Interviewer: The starting design is a 125-residue nanobody against the paired amphipathic helix protein SIN3 from Ceratobasidium sp. AG-Ba.

Target sequence: MVAYTSDPAQMSILGVNDALNYLELIRSTYSDQPQKYNEFLAVMRDFKQHSASAVQSAARVADLFSDKPELVEGFNAFLPPGYRIQIGQEGNMVVITPNSV

Starting nanobody: QVQLVESGGGSVQAGGSLRLSCAASGTTSSILTMGWFRQAPGKEREGVAALITYIGSTYYADSVKGRFTVSLDNAKNTVYLQMNSLKPEDTALYYCAARSLSGRGFLNPDYYDYWGQGTQVTVSA

Backbone model:
């Protein structure tokens, strides 16, 4: 994560810490719906505590931010290798895992 | 409150290259995605490429993958479309577009809020 966020071409949106900047983007995006931000914090807590798998966490984020694909793409940076939420040309979202062949 | 100005269009023979530019001005800090679209005569406007500004992720239509590259000069608020190995079927009016958090599909023109005037690309056989 740090190496990606040191890219000067992206610093105009990102601040000193990528994770904090991403959280602030979520919070400000849903300032009229603060429960969305709180639900995201719960997803991150459950994932960090191993109460939810990477797949379960990705599925929750894809649903939570289903109308905000830029936020979904931001979350992909935090997923383990081989996991990502793929966003199709029609805006549909699919969780990709290392075993998705 | 966002203005987009395209440049770089022109005529080229098949196999050639062109680079389009789109300079953004105004309240550009609200823009999260920049996109390139095109419309050929008698066809609907279609998505070509898109770039999410804060993370650098890119999306391409299948018809242009491997030939076109979208990139961003964040210091100049300018997005580029490098078009290589051009084909006659790439002939179209090319538009730059920008959006905030207004939709789902990155290549769907219905979800873009700001549009440039377009620049013509003509590829002769």
């Amino acid at each position: 994560m740090v190496a990606y966020t040191s890219d000067p071409a992206q610093m105009s949106i990102l601040g000193v810490n990528d994770a904090l900047n991403y959280l602030e983007l979520i919070r400000s995006t849903y300032s009229d719906q603060p429960q969305k931000y709180n639900e995201f914090l719960a997803v991150m807590r459950d994932f960090k505590q191993h109460s939810a798998s990477a797949v379960q966490s990705a599925a929750r984020v894809a649903d939570l931010f289903s109308d905000k694909p830029e936020l979904v793409e931001g979350f992909n940076a935090f997923l383990p290798p081989g996991y990502r939420i793929q966003i199709g040309q029609e805006g549909n979202m699919v969780v990709i895992t290392p075993n998705s062949v | 409150q966002v203005q987009l100005v395209e440049s770089g269009g022109g005529s080229v023979q098949a196999g050639g290259s062109l680079r389009l530019s789109c300079a953004a001005s105004g309240t550009t800090s609200s823009i999260l995605t920049m996109g390139w679209f095109r419309q050929a005569p008698g066809k609907e406007r279609e998505g070509v490429a898109a770039l999410i500004t804060y993370i650098g992720s890119t999306y391409y239509a299948d018809s242009v993958k491997g030939r076109f590259t979208v990139s961003l000069d964040n210091a100049k608020n300018t997005v580029y479309l490098q078009m290589n190995s051009l084909k006659p079927e790439d002939t179209a009016l090319y538009y730059c577009a920008a959006r905030s958090l207004s939709g789902r599909g990155f290549l769907n023109p219905d979800y873009y809020d700001y549009w440039g005037q377009g620049t013509q690309v003509t590829v002769s056989a």

How does it sit?

Designer: It centres on the target's helical residue E70. The binder's L32, I52, Y54 and F106 pack against it, T33 hydrogen-bonds to it, and R99 forms a salt bridge. Nearby, the binder's Y59 hydrogen-bonds to target E73, and L107 rests on target Q89. Numbering runs sequentially along each chain, without an antibody scheme. All structures and outcomes here are computed, not measured.

Interviewer: Each trial mutates the binder's best version so far, the parent. What is the expected outcome of L101K with N108R?

Designer: Binding is likely impaired. In CDR3, L101 only grazes target K68, and N108 has no steady partner. The variant has no reliable pose, and such sparse contacts don't explain why.

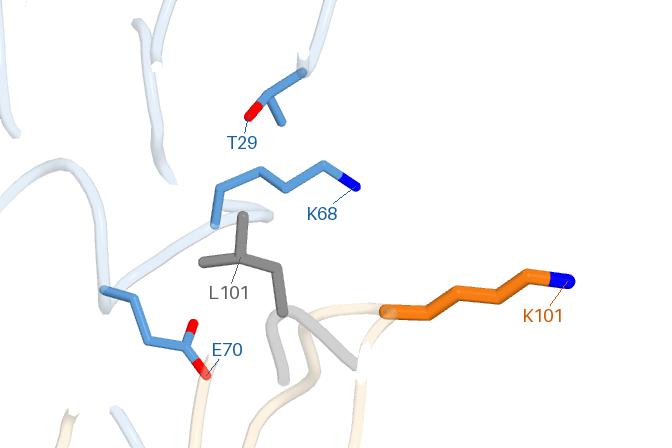
L101K with target T29, K68 and E70; close-ups show old side chains in gray, new ones in orange and target residues in blue. Each close-up shows one of several predicted models, with close polar atoms joined by dashes; a bond that most other predictions lack is treated as absent in the text.

Interviewer: Do L32V, Y59F and G105T improve or worsen binding?

Designer: They are predicted to worsen it, leaving the pose uncertain. Valine shortens the CDR1 side chain against target E70, phenylalanine lacks the hydroxyl for bonding to E73, and threonine adds bulk near the Q89–G91 loop. Any could contribute.

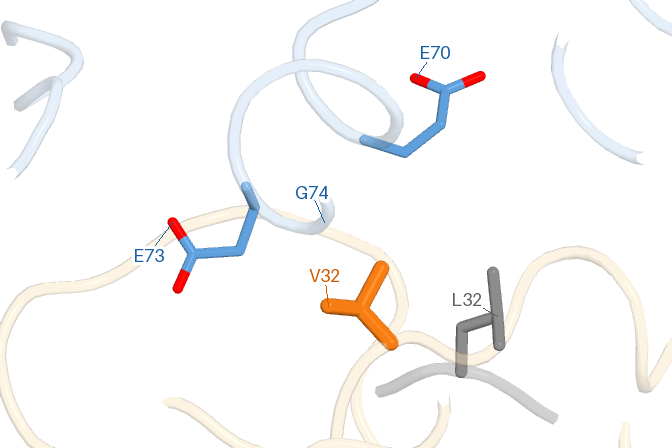
L32V with target E70, E73 and G74.

Interviewer: Are L101R, N108R and Y111S expected to increase affinity?

Designer: Yes, an increase is expected, and this becomes the parent. Position 101 loses its light touch on target K68, R108 brushes E90, and 111 still has no steady contact. The pose shifts, letting binder S57 pack against and hydrogen-bond to target E73. The benefit may be indirect, and N108R, present in the first trial too, cannot take sole credit.

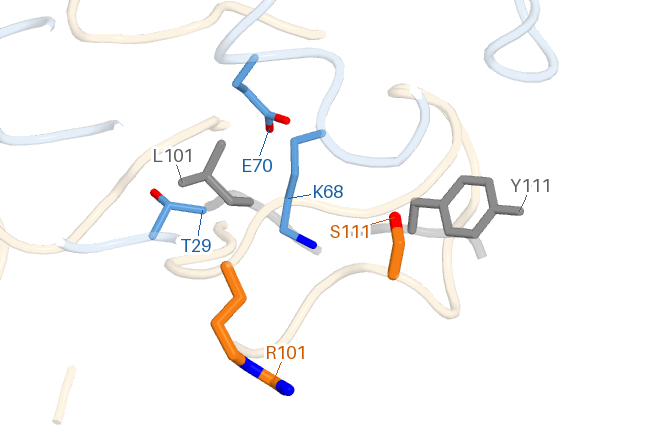
L101R and Y111S with target T29, K68 and E70.

Interviewer: Are L32N, Y54N and S102H harmful or helpful?

Designer: Very harmful in the prediction, with no dependable pose. In the parent, L32 covers target L25 and E70, while Y54 in CDR2 packs on Y22, L25, E70 and G74 and bonds to the helix backbone. Small, polar asparagines probably cover that partly hydrophobic patch poorly. Histidine also replaces a serine that hydrogen-bonds to E70.

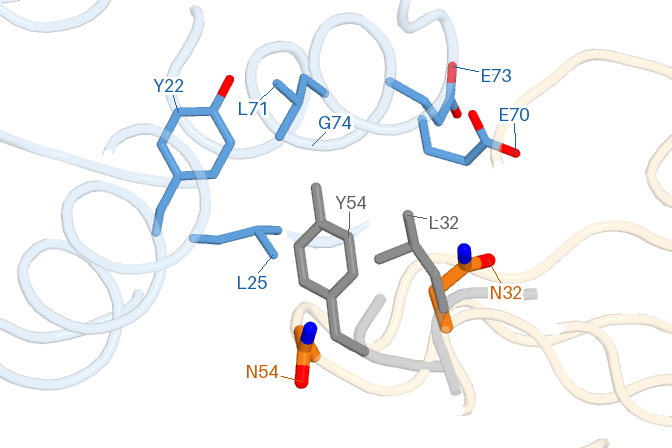
Y54N and L32N with target Y22, L25, E70 and G74.

Interviewer: Is complex formation favoured by T33A, F106Y and L107F?

Designer: It is predicted to be strongly disfavoured, and the placement becomes unclear. Alanine cannot keep T33's hydrogen bond to target E70, and tyrosine adds a hydroxyl to the ring lying on P69 and E70. L107 has no steady contact in this parent, so the other two are likelier causes.

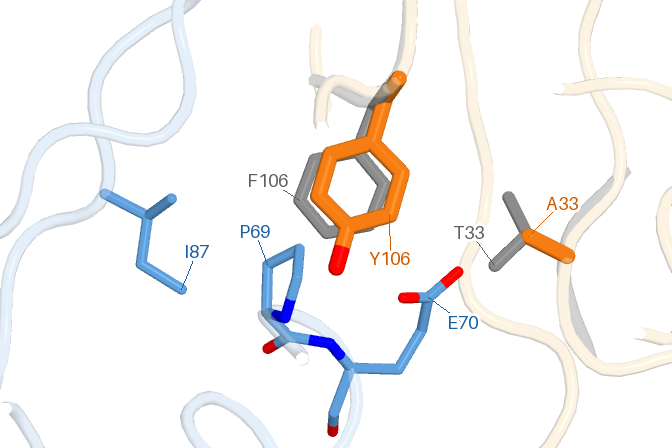
F106Y and T33A, overlaid on the parent's pose, with target P69, E70 and I87.

Interviewer: Are T33F, R99P and G103F favourable changes?

Designer: No, they are predicted to be very unfavourable, with no settled pose. Target E70 loses both T33's hydroxyl and R99's positive charge, and burying a carboxylate without partners is generally costly. A ring at 103 may also crowd P69 and E70, which the glycine just skims.

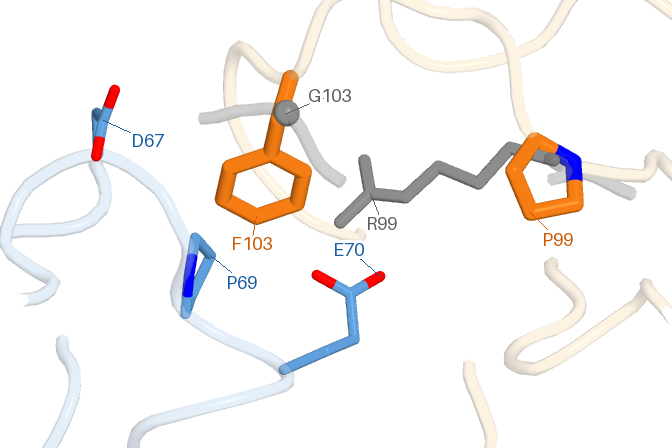
G103F and R99P, overlaid on the parent's pose, with target D67, P69 and E70.

Interviewer: What is expected from S57G, S102R and F106P?

Designer: Binding is likely much impaired, and no clear pose emerges. The two serines hydrogen-bond to target E73 and E70, respectively. Glycine has no side chain to offer, arginine brings a long cation beside target K68, and proline removes the ring covering P69. Their effects can't be separated.

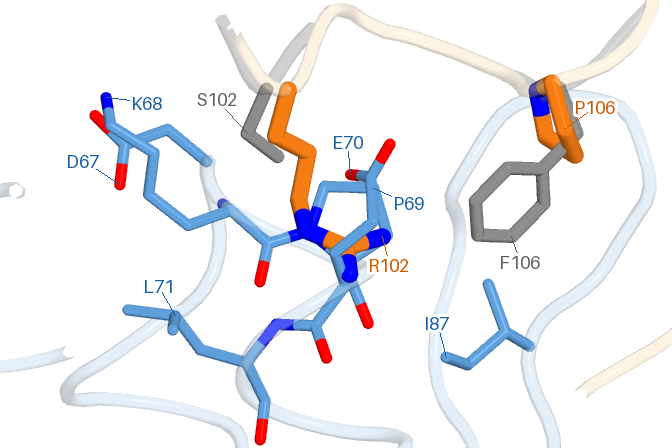
S102R and F106P, overlaid on the parent's pose, with target K68, P69 and E70.

Interviewer: Do R99S, G105E and F106D improve or worsen binding?

Designer: They are predicted to worsen it greatly, without a trustworthy pose. The salt bridge to target E70 goes, an acid replaces the ring packed against it, and another arrives near Q89 and G91. Repulsion from this acidic surface is a plausible reason.

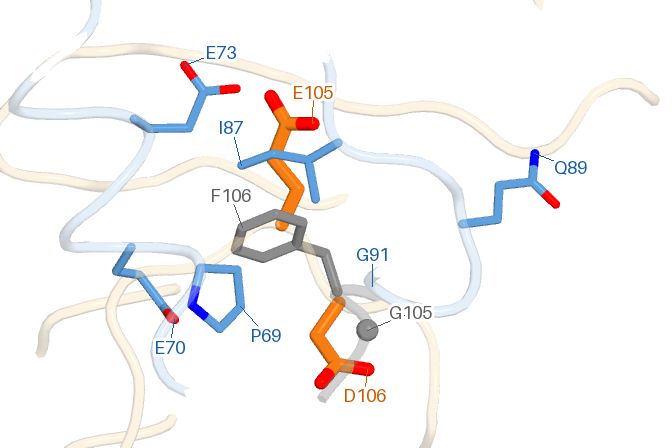
F106D and G105E, overlaid on the parent's pose, with target P69, E70, Q89 and G91.

Interviewer: Should I52K, Y54K and R99F raise affinity?

Designer: No, a large decrease is expected, and the binder finds no definite position. Lysines might seem suited to target E70 and E73, but they replace I52's branched packing on both and Y54's broad aromatic contact. Phenylalanine also removes the existing salt bridge. Charge apparently needs the right location.

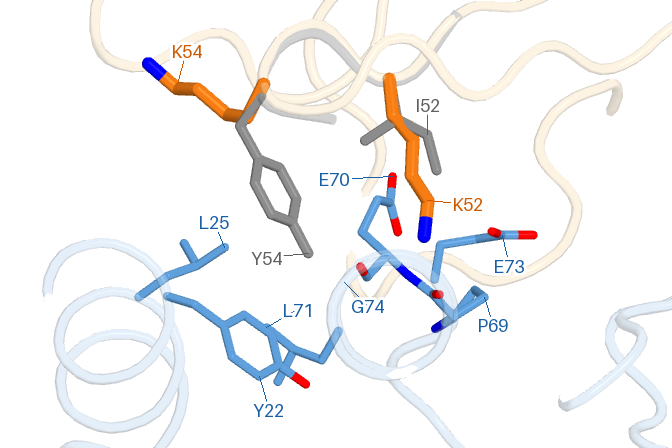
Y54K and I52K, overlaid on the parent's pose, with target Y22, L25, E70 and E73.

Interviewer: Are Y54H and S102A harmful or helpful?

Designer: Predicted to be very harmful, with the pose in doubt. Histidine is smaller than tyrosine and probably cannot both cover target Y22 and L25 and reach the backbone of E70 and G74. Alanine also drops S102's hydrogen bond to E70, so neither mutation is isolated.

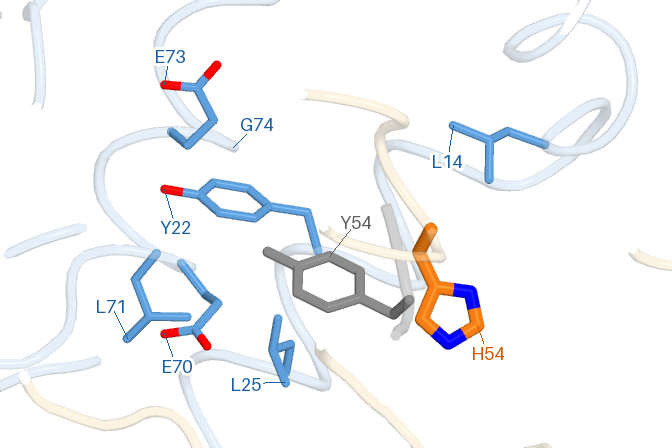
Y54H with target Y22, L25, E70 and G74.

Interviewer: Do I52E, S57K and Y59H favour complex formation?

Designer: They strongly disfavour it in the model, which gives no firm pose. All three CDR2 positions touch target E73 in the parent, with S57 and Y59 hydrogen-bonding to it. Both donors change length, and glutamate at 52 probably puts a negative charge against E70 and E73.

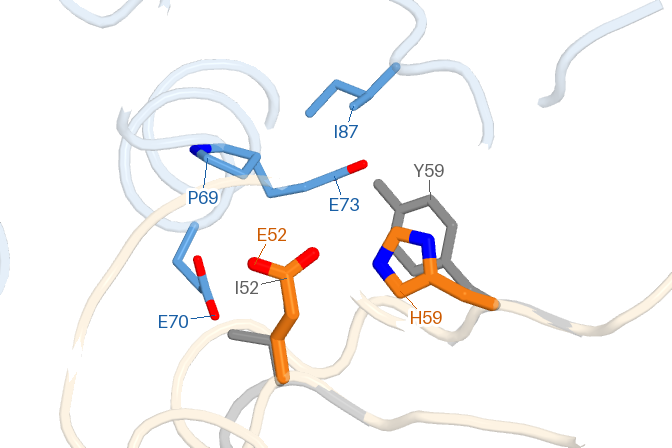
I52E and Y59H, overlaid on the parent's pose, with target E70, E73 and I87.

Interviewer: Is Y59S with R104P a favourable change?

Designer: No, it is predicted to be very unfavourable, and the pose is unresolved. Serine keeps a hydroxyl but probably lacks the reach for Y59's bond and packing with target E73. R104 has no steady contact here, though proline could distort CDR3.

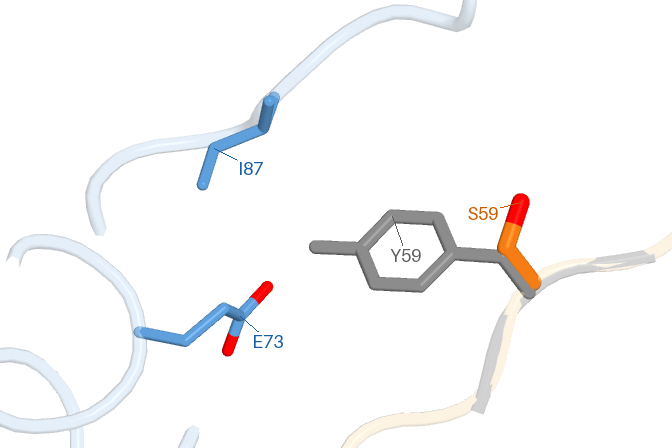
Y59S, overlaid on the parent's pose, with target E73 and I87.

Interviewer: What is the expected outcome of S57T, R101K and S102G?

Designer: Binding is likely much improved, making this the new parent. T57 keeps the packing on target E73 but loses the hydrogen bond. G102 likewise gives up its bond to E70 and only skims D67, K68 and E70. K101 gains a backbone hydrogen bond with K68. Elsewhere, binder T33 now packs on E70, and binder G103 and F106 form backbone-to-backbone bonds with target D67 and Q89.

Glycine may let CDR3 settle in a way that alanine, histidine and arginine at 102 do not, though none is tested alone. Lysine at 101, part of the first trial's loss, is evidently acceptable in this setting.

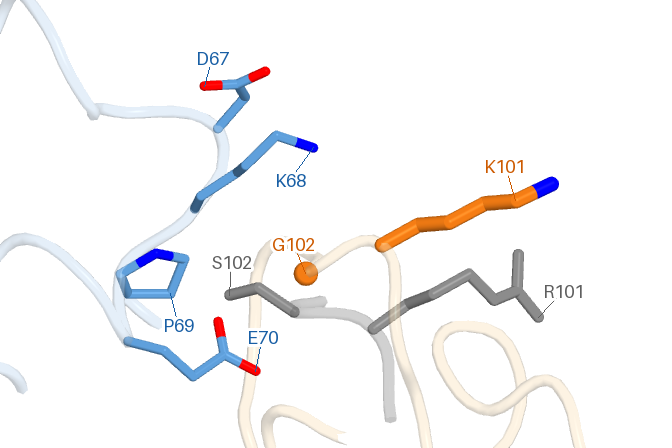
S102G and R101K with target D67, K68, P69 and E70.

Interviewer: Do R99K and L107I improve or worsen binding?

Designer: They are predicted to improve it, and both carry forward. K99 keeps the salt bridge to target E70, and I107 packs on Q89 as the leucine does in the parent. Binder Y59 trades its bond to E73 for packing and a backbone bond at target I87, while Y54 adds a bond to L71's backbone. I52's contact with E73 and K101's bond to K68 disappear. The gain may come from this reseating, since both mutations preserve their own contacts.

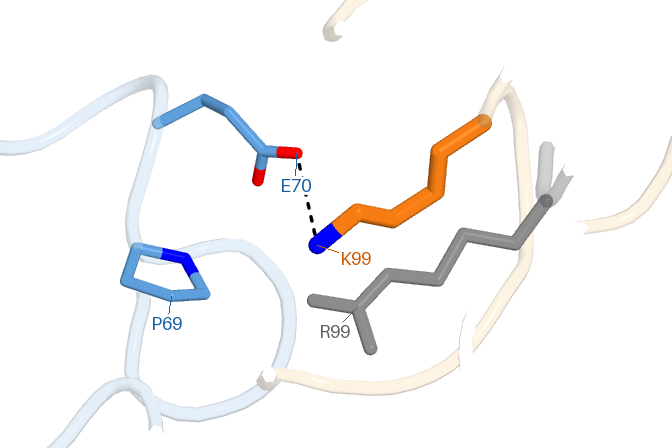
R99K with target P69 and E70.

Interviewer: Are T33N, T53V and R108Y expected to increase affinity?

Designer: No, a large decrease is expected, with no convincing pose. R108 now packs on target E90 and forms a salt bridge, which neutral tyrosine cannot do. Asparagine can donate hydrogen bonds but may not match T33's fit against E70. T53 has no steady target contact.

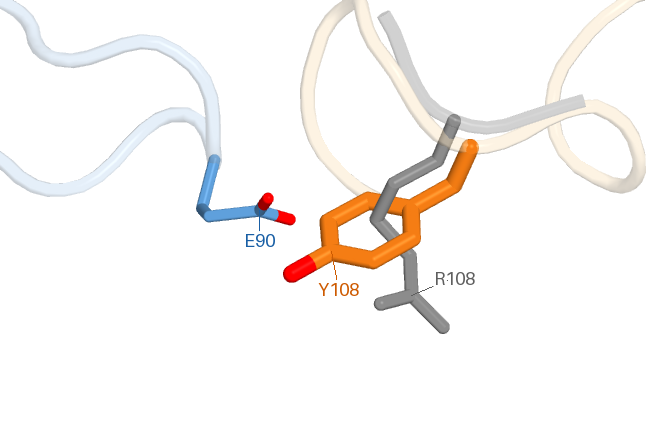
R108Y, overlaid on the parent's pose, with target E90.

Interviewer: Are I52W and R104T harmful or helpful?

Designer: Very harmful by prediction, leaving no reliable placement. In this parent, R104 lies along target D67, P69 and G91 and bonds to the backbones of S66 and G91. Threonine is probably too short to bridge those loops, and tryptophan may overfill I52's place against E70.

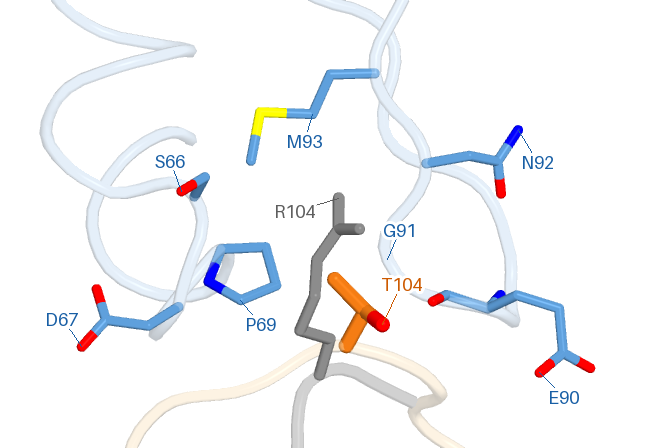
R104T, overlaid on the parent's pose, with target S66, D67, P69 and G91.

Interviewer: Is complex formation favoured by I55K, S100E and F106V?

Designer: It is predicted to be strongly disfavoured, and the pose is again uncertain. F106 spans target P69, E70, I87 and Q89, an area valine is unlikely to cover. Lysine alters I55's packing on E73, and glutamate adds charge where S100 only grazes K68, so the blame may be shared.

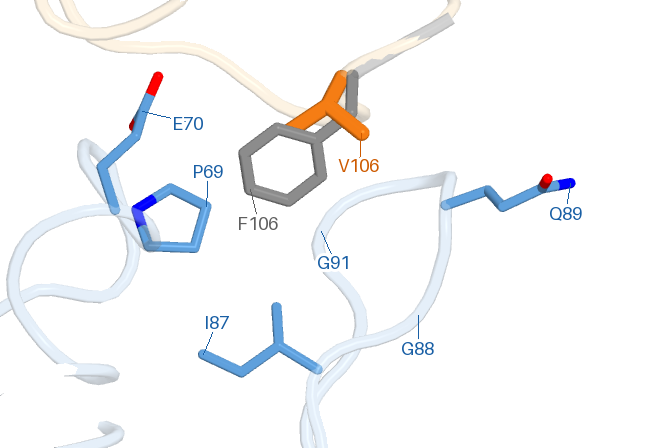
F106V, overlaid on the parent's pose, with target P69, E70, I87 and Q89.

Interviewer: Are T33H and T53V favourable?

Designer: No, the prediction is very unfavourable, with no secure pose. Histidine may be too bulky where T33 packs against and bonds to target E70. T53V could affect CDR2's shape despite lacking a contact, and because it also accompanies T33N, it can't be ruled out.

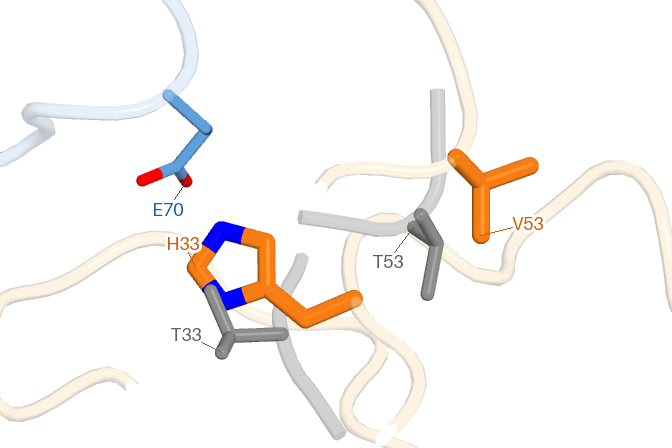
T33H and T53V with target E70.

Interviewer: Which design comes out best overall?

Designer: The one from the R99K and L107I trial, which also carries S57T, L101K, S102G, N108R and Y111S relative to the start. Its predicted binding is far better than the starting design's, and its modelled interface is confident.

Final sequence: QVQLVESGGGSVQAGGSLRLSCAASGTTSSILTMGWFRQAPGKEREGVAALITYIGTTYYADSVKGRFTVSLDNAKNTVYLQMNSLKPEDTALYYCAAKSKGGRGFIRPDSYDYWGQGTQVTVSA

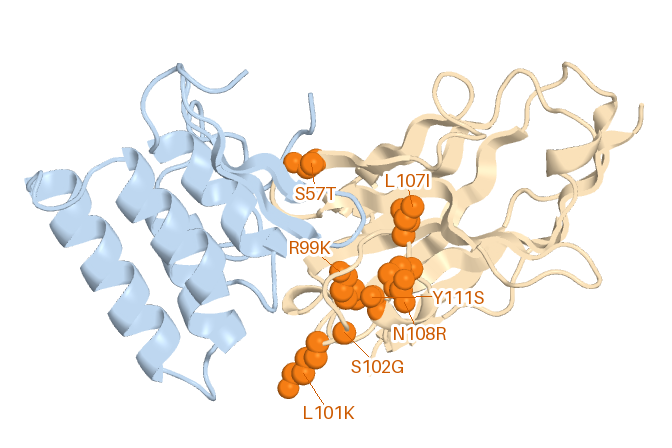
The whole final complex, with the target pale blue, the binder pale orange and side chains that differ from the start as orange spheres.

Interviewer: What does this target want from a binder?

Designer: The predictions favour enclosing target E70 with a cation at binder position 99, a small hydroxyl-bearing threonine at 33, and hydrophobic packing from L32, I52 and F106. They favour large aromatics too: Y54 against the target's Y22, L25 and helix backbone, F106 across P69 and I87, and Y59 along I87 to Q89. Binder I55 and T57 cover target E73. In CDR3, the preferred design has glycine at 102, arginine at 104 reaching the target's loop backbones, isoleucine at 107 on Q89, and arginine at 108 pairing with E90.

The predictions argue against shrinking those aromatics, removing E70's polar partners, placing acids beside the target's glutamates, swapping packing residues for lysine, or putting bulk at 33 and 52 or proline in CDR3. Because the mutations come in groups, each preference for a single position remains an inference.